The surface covered by this nanobody is mostly one helix of its target, an HTH hxlR-type domain-containing protein from Hymenobacter. Along that helix, glutamates and glutamines border a patch of hydrophobic side chains.

Target sequence: MTNSDLTSCAQTMHALRHALLVVNGKWKLQIIVALQTGTRHFRGLERSVPGISTKVLAKELKELEAHQFIVRTVSPGPPVVVDYQLLPYARSLDPVIEVLEAWGLQHQQRLDSLSGLPTHVRLP

Starting nanobody: QLQLVESGGGLVQAGGSLRLSCTASGSTGLMGWFRQGPGKEREFVAVITSSGAFMYYVDSVKGRFTISRDNAKNTLYLQMNSLKSEDTAVYYCAAKPKGGGGTQYWGKGTRVTVSS

Backbone model:
Amino acid sequence: MTNSDLTSCAQTMHALRHALLVVNGKWKLQIIVALQTGTRHFRGLERSVPGISTKVLAKELKELEAHQFIVRTVSPGPPVVVDYQLLPYARSLDPVIEVLEAWGLQHQQRLDSLSGLPTHVRLP
Amino acid sequence: QLQLVESGGGLVQAGGSLRLSCTASGSTGLMGWFRQGPGKEREFVAVITSSGAFMYYVDSVKGRFTISRDNAKNTLYLQMNSLKSEDTAVYYCAAKPKGGGGTQYWGKGTRVTVSS
């Protein structure tokens, strides 16, 4: 057993930690999906992400902006318009979202079989 | 507007095999198969990512069914081996447009009947 095996494990954990800084919690990826559908305004995002509170949505949007996945644009005038838009880099998450969704579908089916939860699964 | 057309359903004896196809009218992201047996609710069968690299199945079909796709033909497949009477159902193709956030589309279904 060599030090290179231990280093490879540490590199894996480091990479995972970096990914989780962005995709942690249950909200950030759902907000990204909502923006992909064309939803751009705060209230529209709130309606598109079931169960999210106003306070949590505001916090999550600030974090996504800080990591440069989205941009917040303020258009002056009456009325003032605030838009949220995906930056091009956010498309790098498309395969990650897809795999998580696919895995989540099978995982939910397994949980439903074990716990008696609803067996219906909407395919994305 | 994405359109999905299934084919390949039919009557087959228990232990037999059948291959379902689903052709999409355009590029798709996530695709999968669902089924609805007599008197039952629609259930998940299998899903495949847009690249074809990741595939997931309901436990009851693991080892017997194989999902695959040919992106050049916009076609999804389900190879069903070692069929059992409990596999009798209408099988539905489902897909999302590329990009993950779009409307989920369904085919009209293809009937599979497994006789003992």

The structures and binding effects described here, however plausible, are predictions and have not been measured. Residues are numbered sequentially along each chain, without an antibody numbering scheme. Each round alters the reference, meaning the best design so far, and is judged against it.

## Round 1: Tyr56 and Lys96

Problem: What happens when the binder changes tyrosine 56 to phenylalanine, beside its second binding loop (CDR2), and lysine 96 to tryptophan, in its third (CDR3)?

Solution: The variant matches the reference in silico and is not kept. Phe56 retains the tyrosine's packing against target Ala102, Trp103 and Gln106, and adds Val99. Trp96 trades a salt bridge with target Glu101 for packing on Leu105, while hydrogen bonds to target Gln109 appear elsewhere. Gains and losses may cancel.

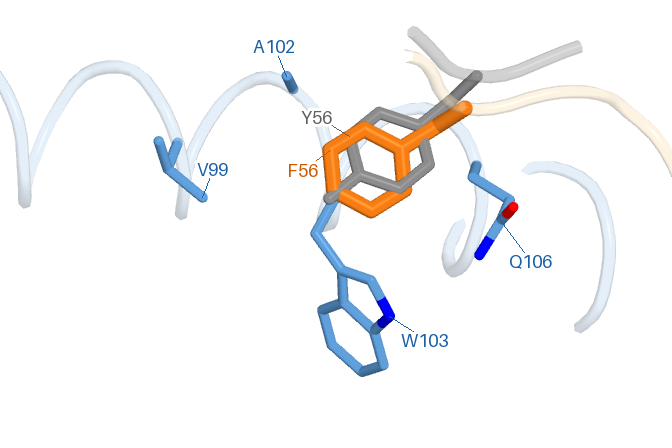
Tyrosine 56 to phenylalanine, with the old side chain gray, the new one orange, and target Val99, Ala102, Trp103 and Gln106 blue. Each close-up shows one of several predicted models, with close polar atoms joined by dashes; the text goes by what most predictions agree on, which may be fewer bonds.

## Round 2: Gly29

Problem: In CDR1, what does changing glycine 29 to asparagine do?

Solution: Predicted binding stays about the same, so the reference stands. Both residues only graze target Glu98, and the added amide finds no steady partner.

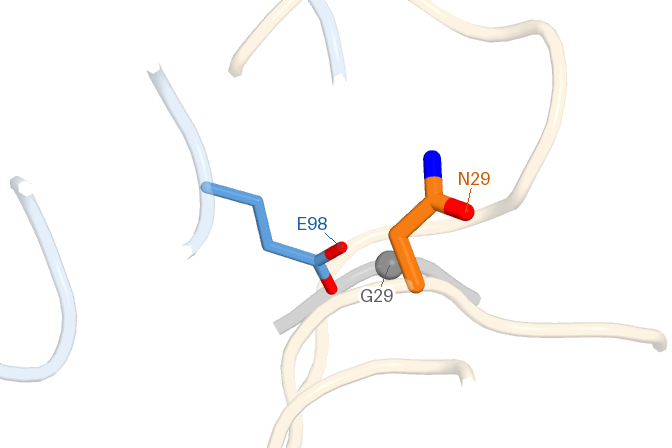
Glycine 29 to asparagine, beside target Glu98.

## Round 3: Lys96

Problem: How does the binder respond to changing lysine 96 to arginine?

Solution: It is expected to bind about equally well, and lysine stays. Either positive side chain forms the salt bridge with target Glu101, so arginine's broader tip apparently adds little.

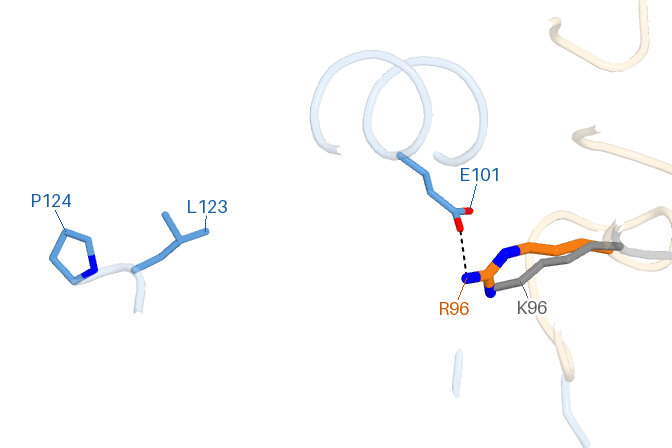
Lysine 96 to arginine, with target Glu101, Leu123 and Pro124.

## Round 4: Lys98

Problem: Further along CDR3, what follows from changing lysine 98 to leucine?

Solution: The complex is predicted to be about as stable as before, and the change is dropped. Neither side chain holds a lasting contact with the target, which may be why removing the charge matters so little.

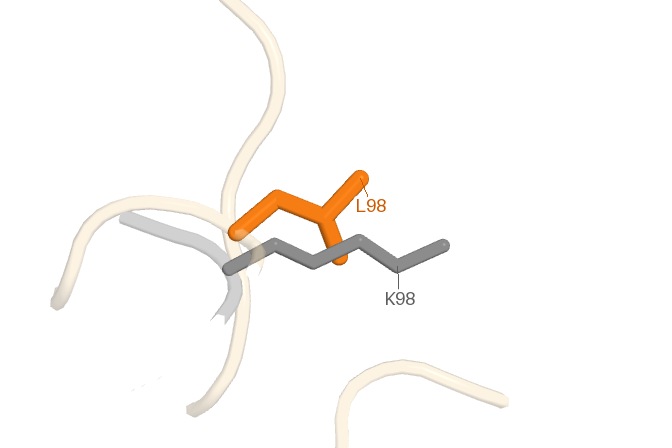
Lysine 98 to leucine, with no target residue near enough to draw.

## Round 5: Thr49 and Gly99

Problem: What comes of changing threonine 49 to lysine in CDR2 together with glycine 99 to threonine in CDR3?

Solution: The pair underperforms in silico and is set aside. In the reference, binder Thr49 rests against target Val99, while binder Gly99 brushes target Gln36, Arg91 and Asp94. The variant cannot be placed reliably, so its contacts are unknown. A long, charged lysine may suit the valine poorly, but either change could be responsible.

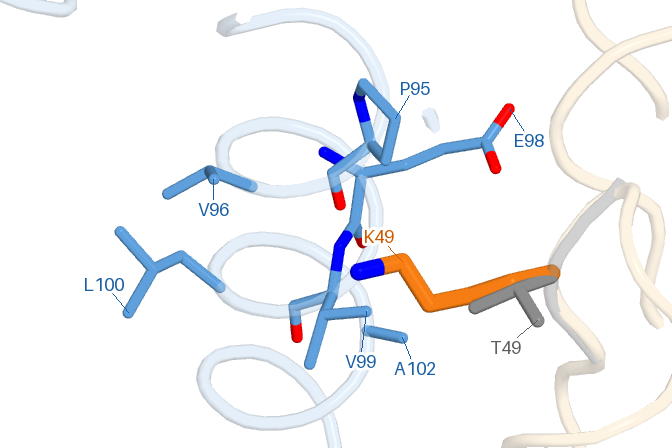
Threonine 49 to lysine, with the variant laid onto the reference's pose near target Glu98, Val99 and Ala102.

## Round 6: Thr49 and Phe54

Problem: Within CDR2, how does the design fare on changing threonine 49 to valine and phenylalanine 54 to tyrosine?

Solution: It ties with the reference in silico, and neither change is kept. Valine, similar in shape to threonine, preserves the packing on target Val99 and adds Glu98. Tyr54 loses the phenylalanine's contact with that same target valine. Nearby, binder Tyr56 leaves target Ala102 and Trp103 and picks up Gln109, so contacts are rearranged without evident benefit.

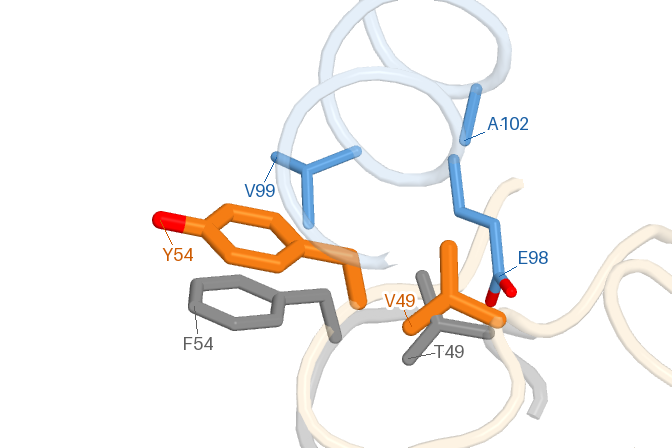
Threonine 49 to valine and phenylalanine 54 to tyrosine, with target Glu98, Val99 and Ala102.

## Round 7: Phe54

Problem: What is the effect of changing phenylalanine 54 to asparagine?

Solution: The variant is expected to be a stronger binder and becomes the reference. Phe54 lay against target Val99, whereas Asn54 hardly reaches it, and binder Thr49 now also packs against target Glu98. That extra contact appeared without benefit in rounds 2 and 4, so the contacts do not explain the gain. Perhaps a small polar residue fits this edge more comfortably than an aromatic ring.

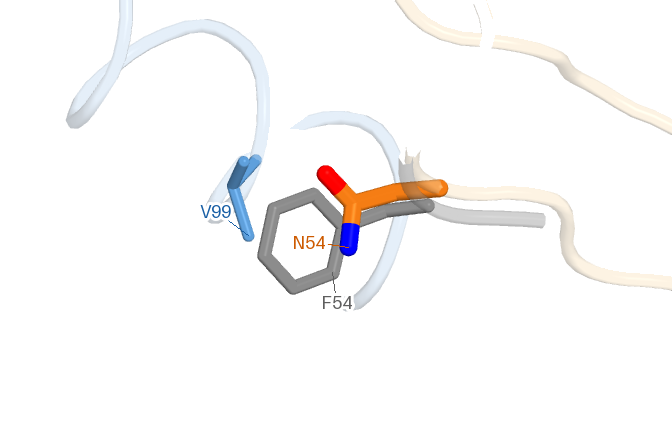
Phenylalanine 54 to asparagine, next to target Val99.

## Round 8: Gln104

Problem: Near the end of CDR3, what does changing glutamine 104 to serine do?

Solution: Predicted stability hardly moves, and glutamine is retained. The shorter serine gives up the packing against target Arg122, suggesting that this contact with the target's tail contributes little.

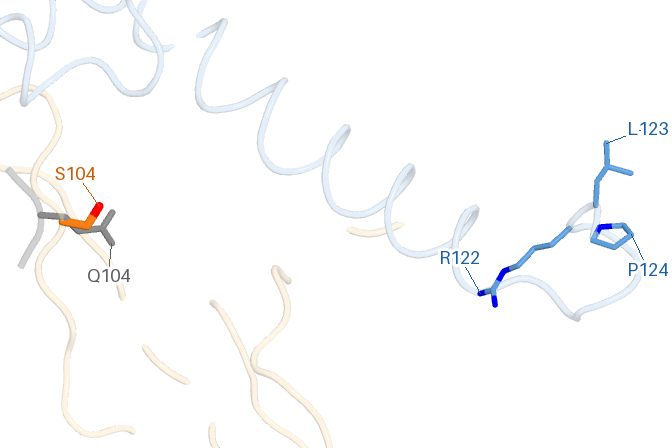
Glutamine 104 to serine, with target Arg122, Leu123 and Pro124.

## Round 9: Gly102

Problem: CDR3 contains a run of glycines. What happens on changing glycine 102 to proline?

Solution: Proline is predicted to stabilize the complex and joins Asn54 in the reference. Glycine only skimmed target Val33 and Thr37, while the proline ring settles against Val33 and Ala34, on another target helix. Its nonpolar ring suits these hydrophobic residues, and it may also stiffen the loop, lowering the cost of ordering it.

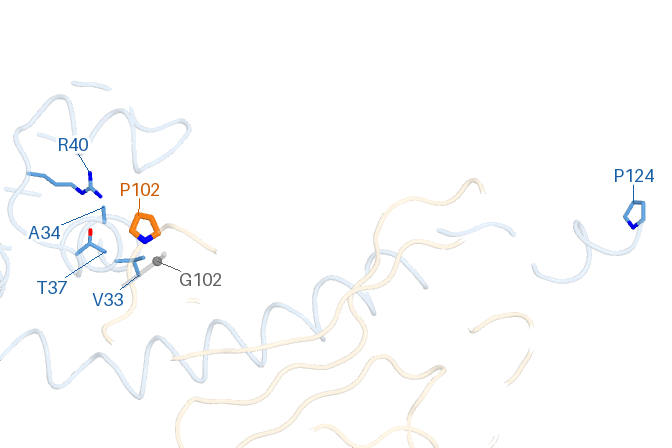
Glycine 102 to proline, facing target Val33, Ala34, Thr37 and Arg40.

## Round 10: Gly29

Problem: Back in CDR1, what results from changing glycine 29 to alanine?

Solution: A weaker binder is expected, so glycine stays. Position 29 still makes only glancing contact with target Glu98, but the nanobody shifts. Backbone hydrogen bonds from binder Gly99 to target Arg91 and from binder Gly101 to target Gln36 disappear, as does the packing of binder Leu30 on target Ala102. Since asparagine was tolerated in an earlier reference, backbone shape may matter more than size: asparagine adopts glycine-like angles more readily than alanine does.

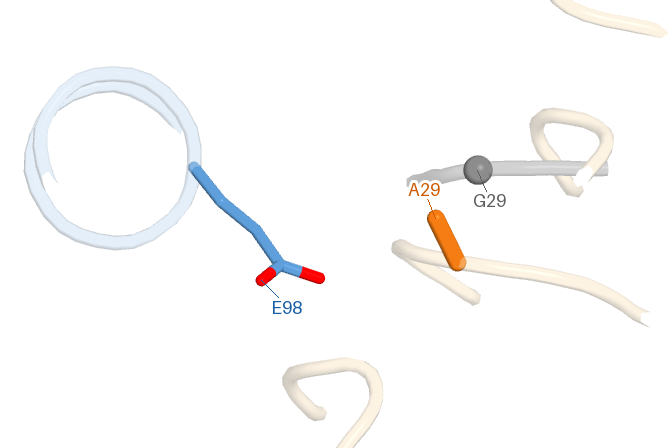
Glycine 29 to alanine, beside target Glu98.

## Round 11: Tyr56

Problem: How does changing tyrosine 56 to valine affect the complex?

Solution: It is predicted to destabilize the complex greatly and is rejected. Valine still touches target Ala102 and Gln106 but no longer reaches Trp103. Binder Leu30 also loses its hold on target Glu98 and Ala102. Phenylalanine kept the tryptophan contact in round 1, so the aromatic ring probably matters more than the hydroxyl.

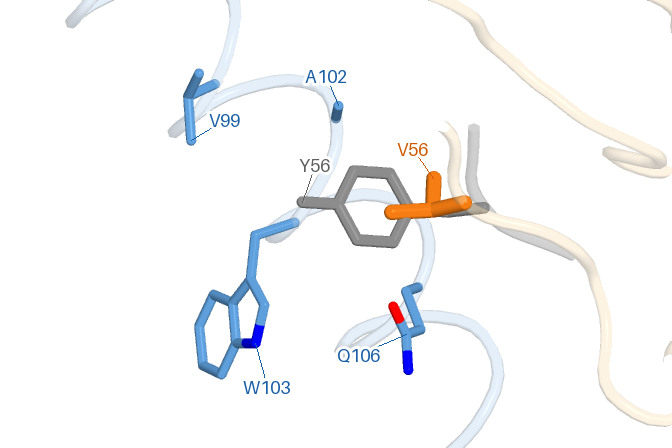
Tyrosine 56 to valine, with target Val99, Ala102, Trp103 and Gln106.

## Round 12: Asn54

Problem: With binder Pro102 now present, what does changing asparagine 54 to phenylalanine do?

Solution: The variant underperforms in silico, and Asn54 remains. The ring restores packing against target Val99, which asparagine scarcely meets, yet the preference agrees with round 7. More contact need not mean better predicted binding.

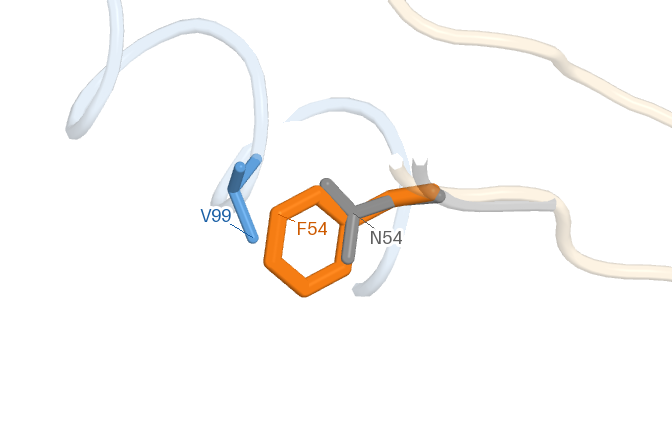
Asparagine 54 to phenylalanine, next to target Val99.

## Round 13: Pro102

Problem: What follows from changing proline 102 to glutamate?

Solution: This design is expected to be a weaker binder, so proline is kept. Where proline lay on target Val33 and Ala34, glutamate lies on Val33 and Thr37 and brings its negative charge near target Glu101. The backbone hydrogen bond from binder Gly101 to target Gln36 is lost too. Repulsion and a looser loop are both plausible causes.

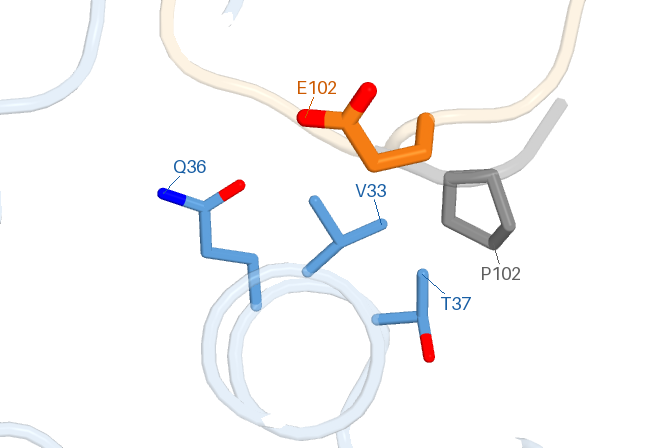
Proline 102 to glutamate, with the old binder laid onto the new pose near target Val33, Gln36 and Thr37.

## Round 14: Leu30 and Ser51

Problem: What happens on changing leucine 30 to tryptophan in CDR1 and serine 51 to aspartate in CDR2?

Solution: Together they outperform the reference in silico, and both are carried forward. Like leucine, Trp30 packs against target Glu98 and makes a backbone hydrogen bond to it. In place of packing on target Glu101 and Ala102, it hydrogen-bonds to Glu101 and reaches Leu105, a good match for a large ring bearing an NH group. Binder Phe34 also meets target Leu105, and binder Phe44 gains a backbone hydrogen bond to target Gln109. Position 51 has no persistent contact before or after, so tryptophan is the likelier contributor, though it is not tested alone.

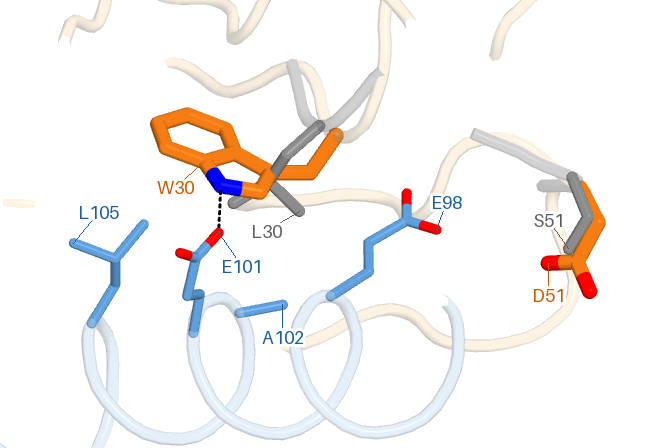
Leucine 30 to tryptophan and serine 51 to aspartate, with target Glu98, Glu101, Ala102 and Leu105.

## Round 15: Thr49 and Gly99

Problem: How does the binder respond to changing threonine 49 to asparagine and glycine 99 to histidine?

Solution: It is expected to be a far weaker binder, and the reference holds. Binder Thr49 had packed against target Glu98 and Val99, and binder Gly99 had made a backbone hydrogen bond to target Arg91. The variant's placement is too uncertain to say what replaces these contacts, and the two changes cannot be separated.

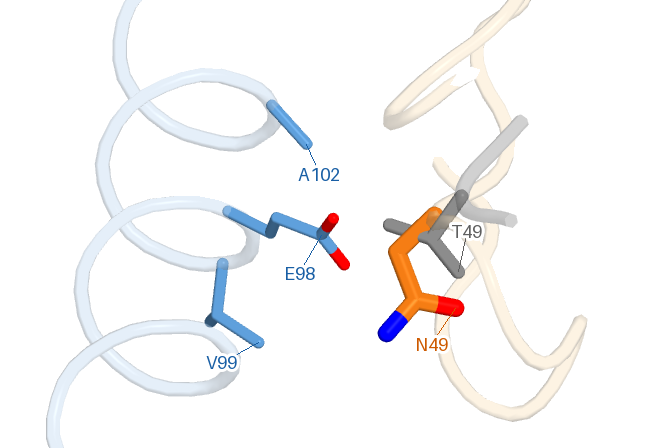
Threonine 49 to asparagine, with target Glu98, Val99 and Ala102.

## Round 16: Trp30 and Thr49

Problem: What comes of changing tryptophan 30 to leucine along with threonine 49 to isoleucine?

Solution: The combination is predicted to destabilize the complex severely and is discarded. Leu30 keeps the contacts with target Glu98, but merely packs against Glu101 and misses Leu105. Binder Phe34 also leaves target Leu105, and binder Glu43 and Phe44 lose their hydrogen bonds to target Gln109. Ile49 touches the same residues as threonine. This largely reverses round 14 despite retaining binder Asp51, which points to the tryptophan, although isoleucine's bulk may share the blame.

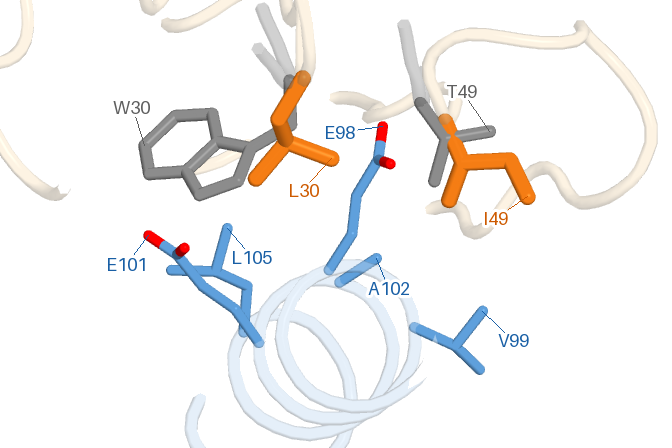
Tryptophan 30 to leucine and threonine 49 to isoleucine, with target Glu98, Val99, Glu101 and Leu105.

## Round 17: Gly99

Problem: What does changing glycine 99 to leucine do by itself?

Solution: The two designs perform alike in silico, and glycine stays. The hydrogen bond to target Arg91 uses the backbone and survives, although binder Glu43 loses its bond to target Gln109. Tolerance of leucine here suggests, without proving, that position 49 caused the trouble in rounds 5 and 15.

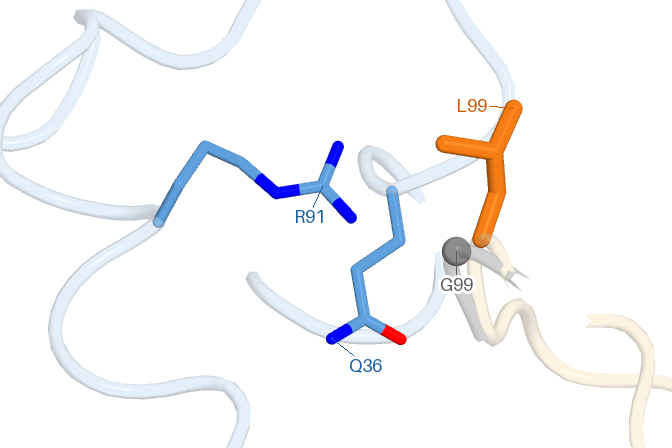
Glycine 99 to leucine, with target Gln36 and Arg91.

## The design and its target

The best design is the reference from round 14, which far outperforms the start in silico and has a confidently predicted interface. It differs from the start by carrying Trp30, Asp51, Asn54 and Pro102.

Final nanobody: QLQLVESGGGLVQAGGSLRLSCTASGSTGWMGWFRQGPGKEREFVAVITSDGANMYYVDSVKGRFTISRDNAKNTLYLQMNSLKSEDTAVYYCAAKPKGGGPTQYWGKGTRVTVSS

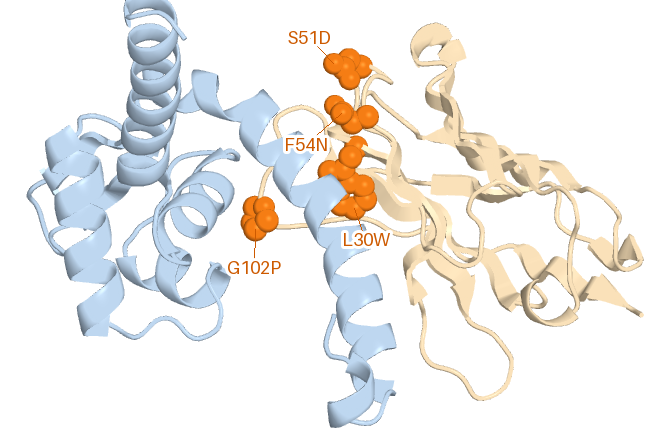
The whole final complex, with the target pale blue, the binder pale orange, and side chains that differ from the start as orange spheres.

The predictions favor aromatic side chains along the target's main helix. Binder Trp30 spans target Glu98, Glu101 and Leu105, while a ring at binder position 56 covers target Ala102, Trp103 and Gln106. Binder Phe34, Phe44, Val47 and Val58, never varied here, extend this hydrophobic face. Polar contacts surround it, including binder Ser50 with target Glu98 and a lysine or arginine at binder position 96 with target Glu101.

In the binder's loops, the predictions favor a compact, branched residue such as threonine at 49, a small polar asparagine at 54, and proline at 102 against target Ala34, with the CDR3 backbone free to bond to target Gln36 and Arg91. They disfavor alanine at 29, phenylalanine at 54, valine at 56, a negative charge at 102 and, less certainly, lysine or asparagine at 49.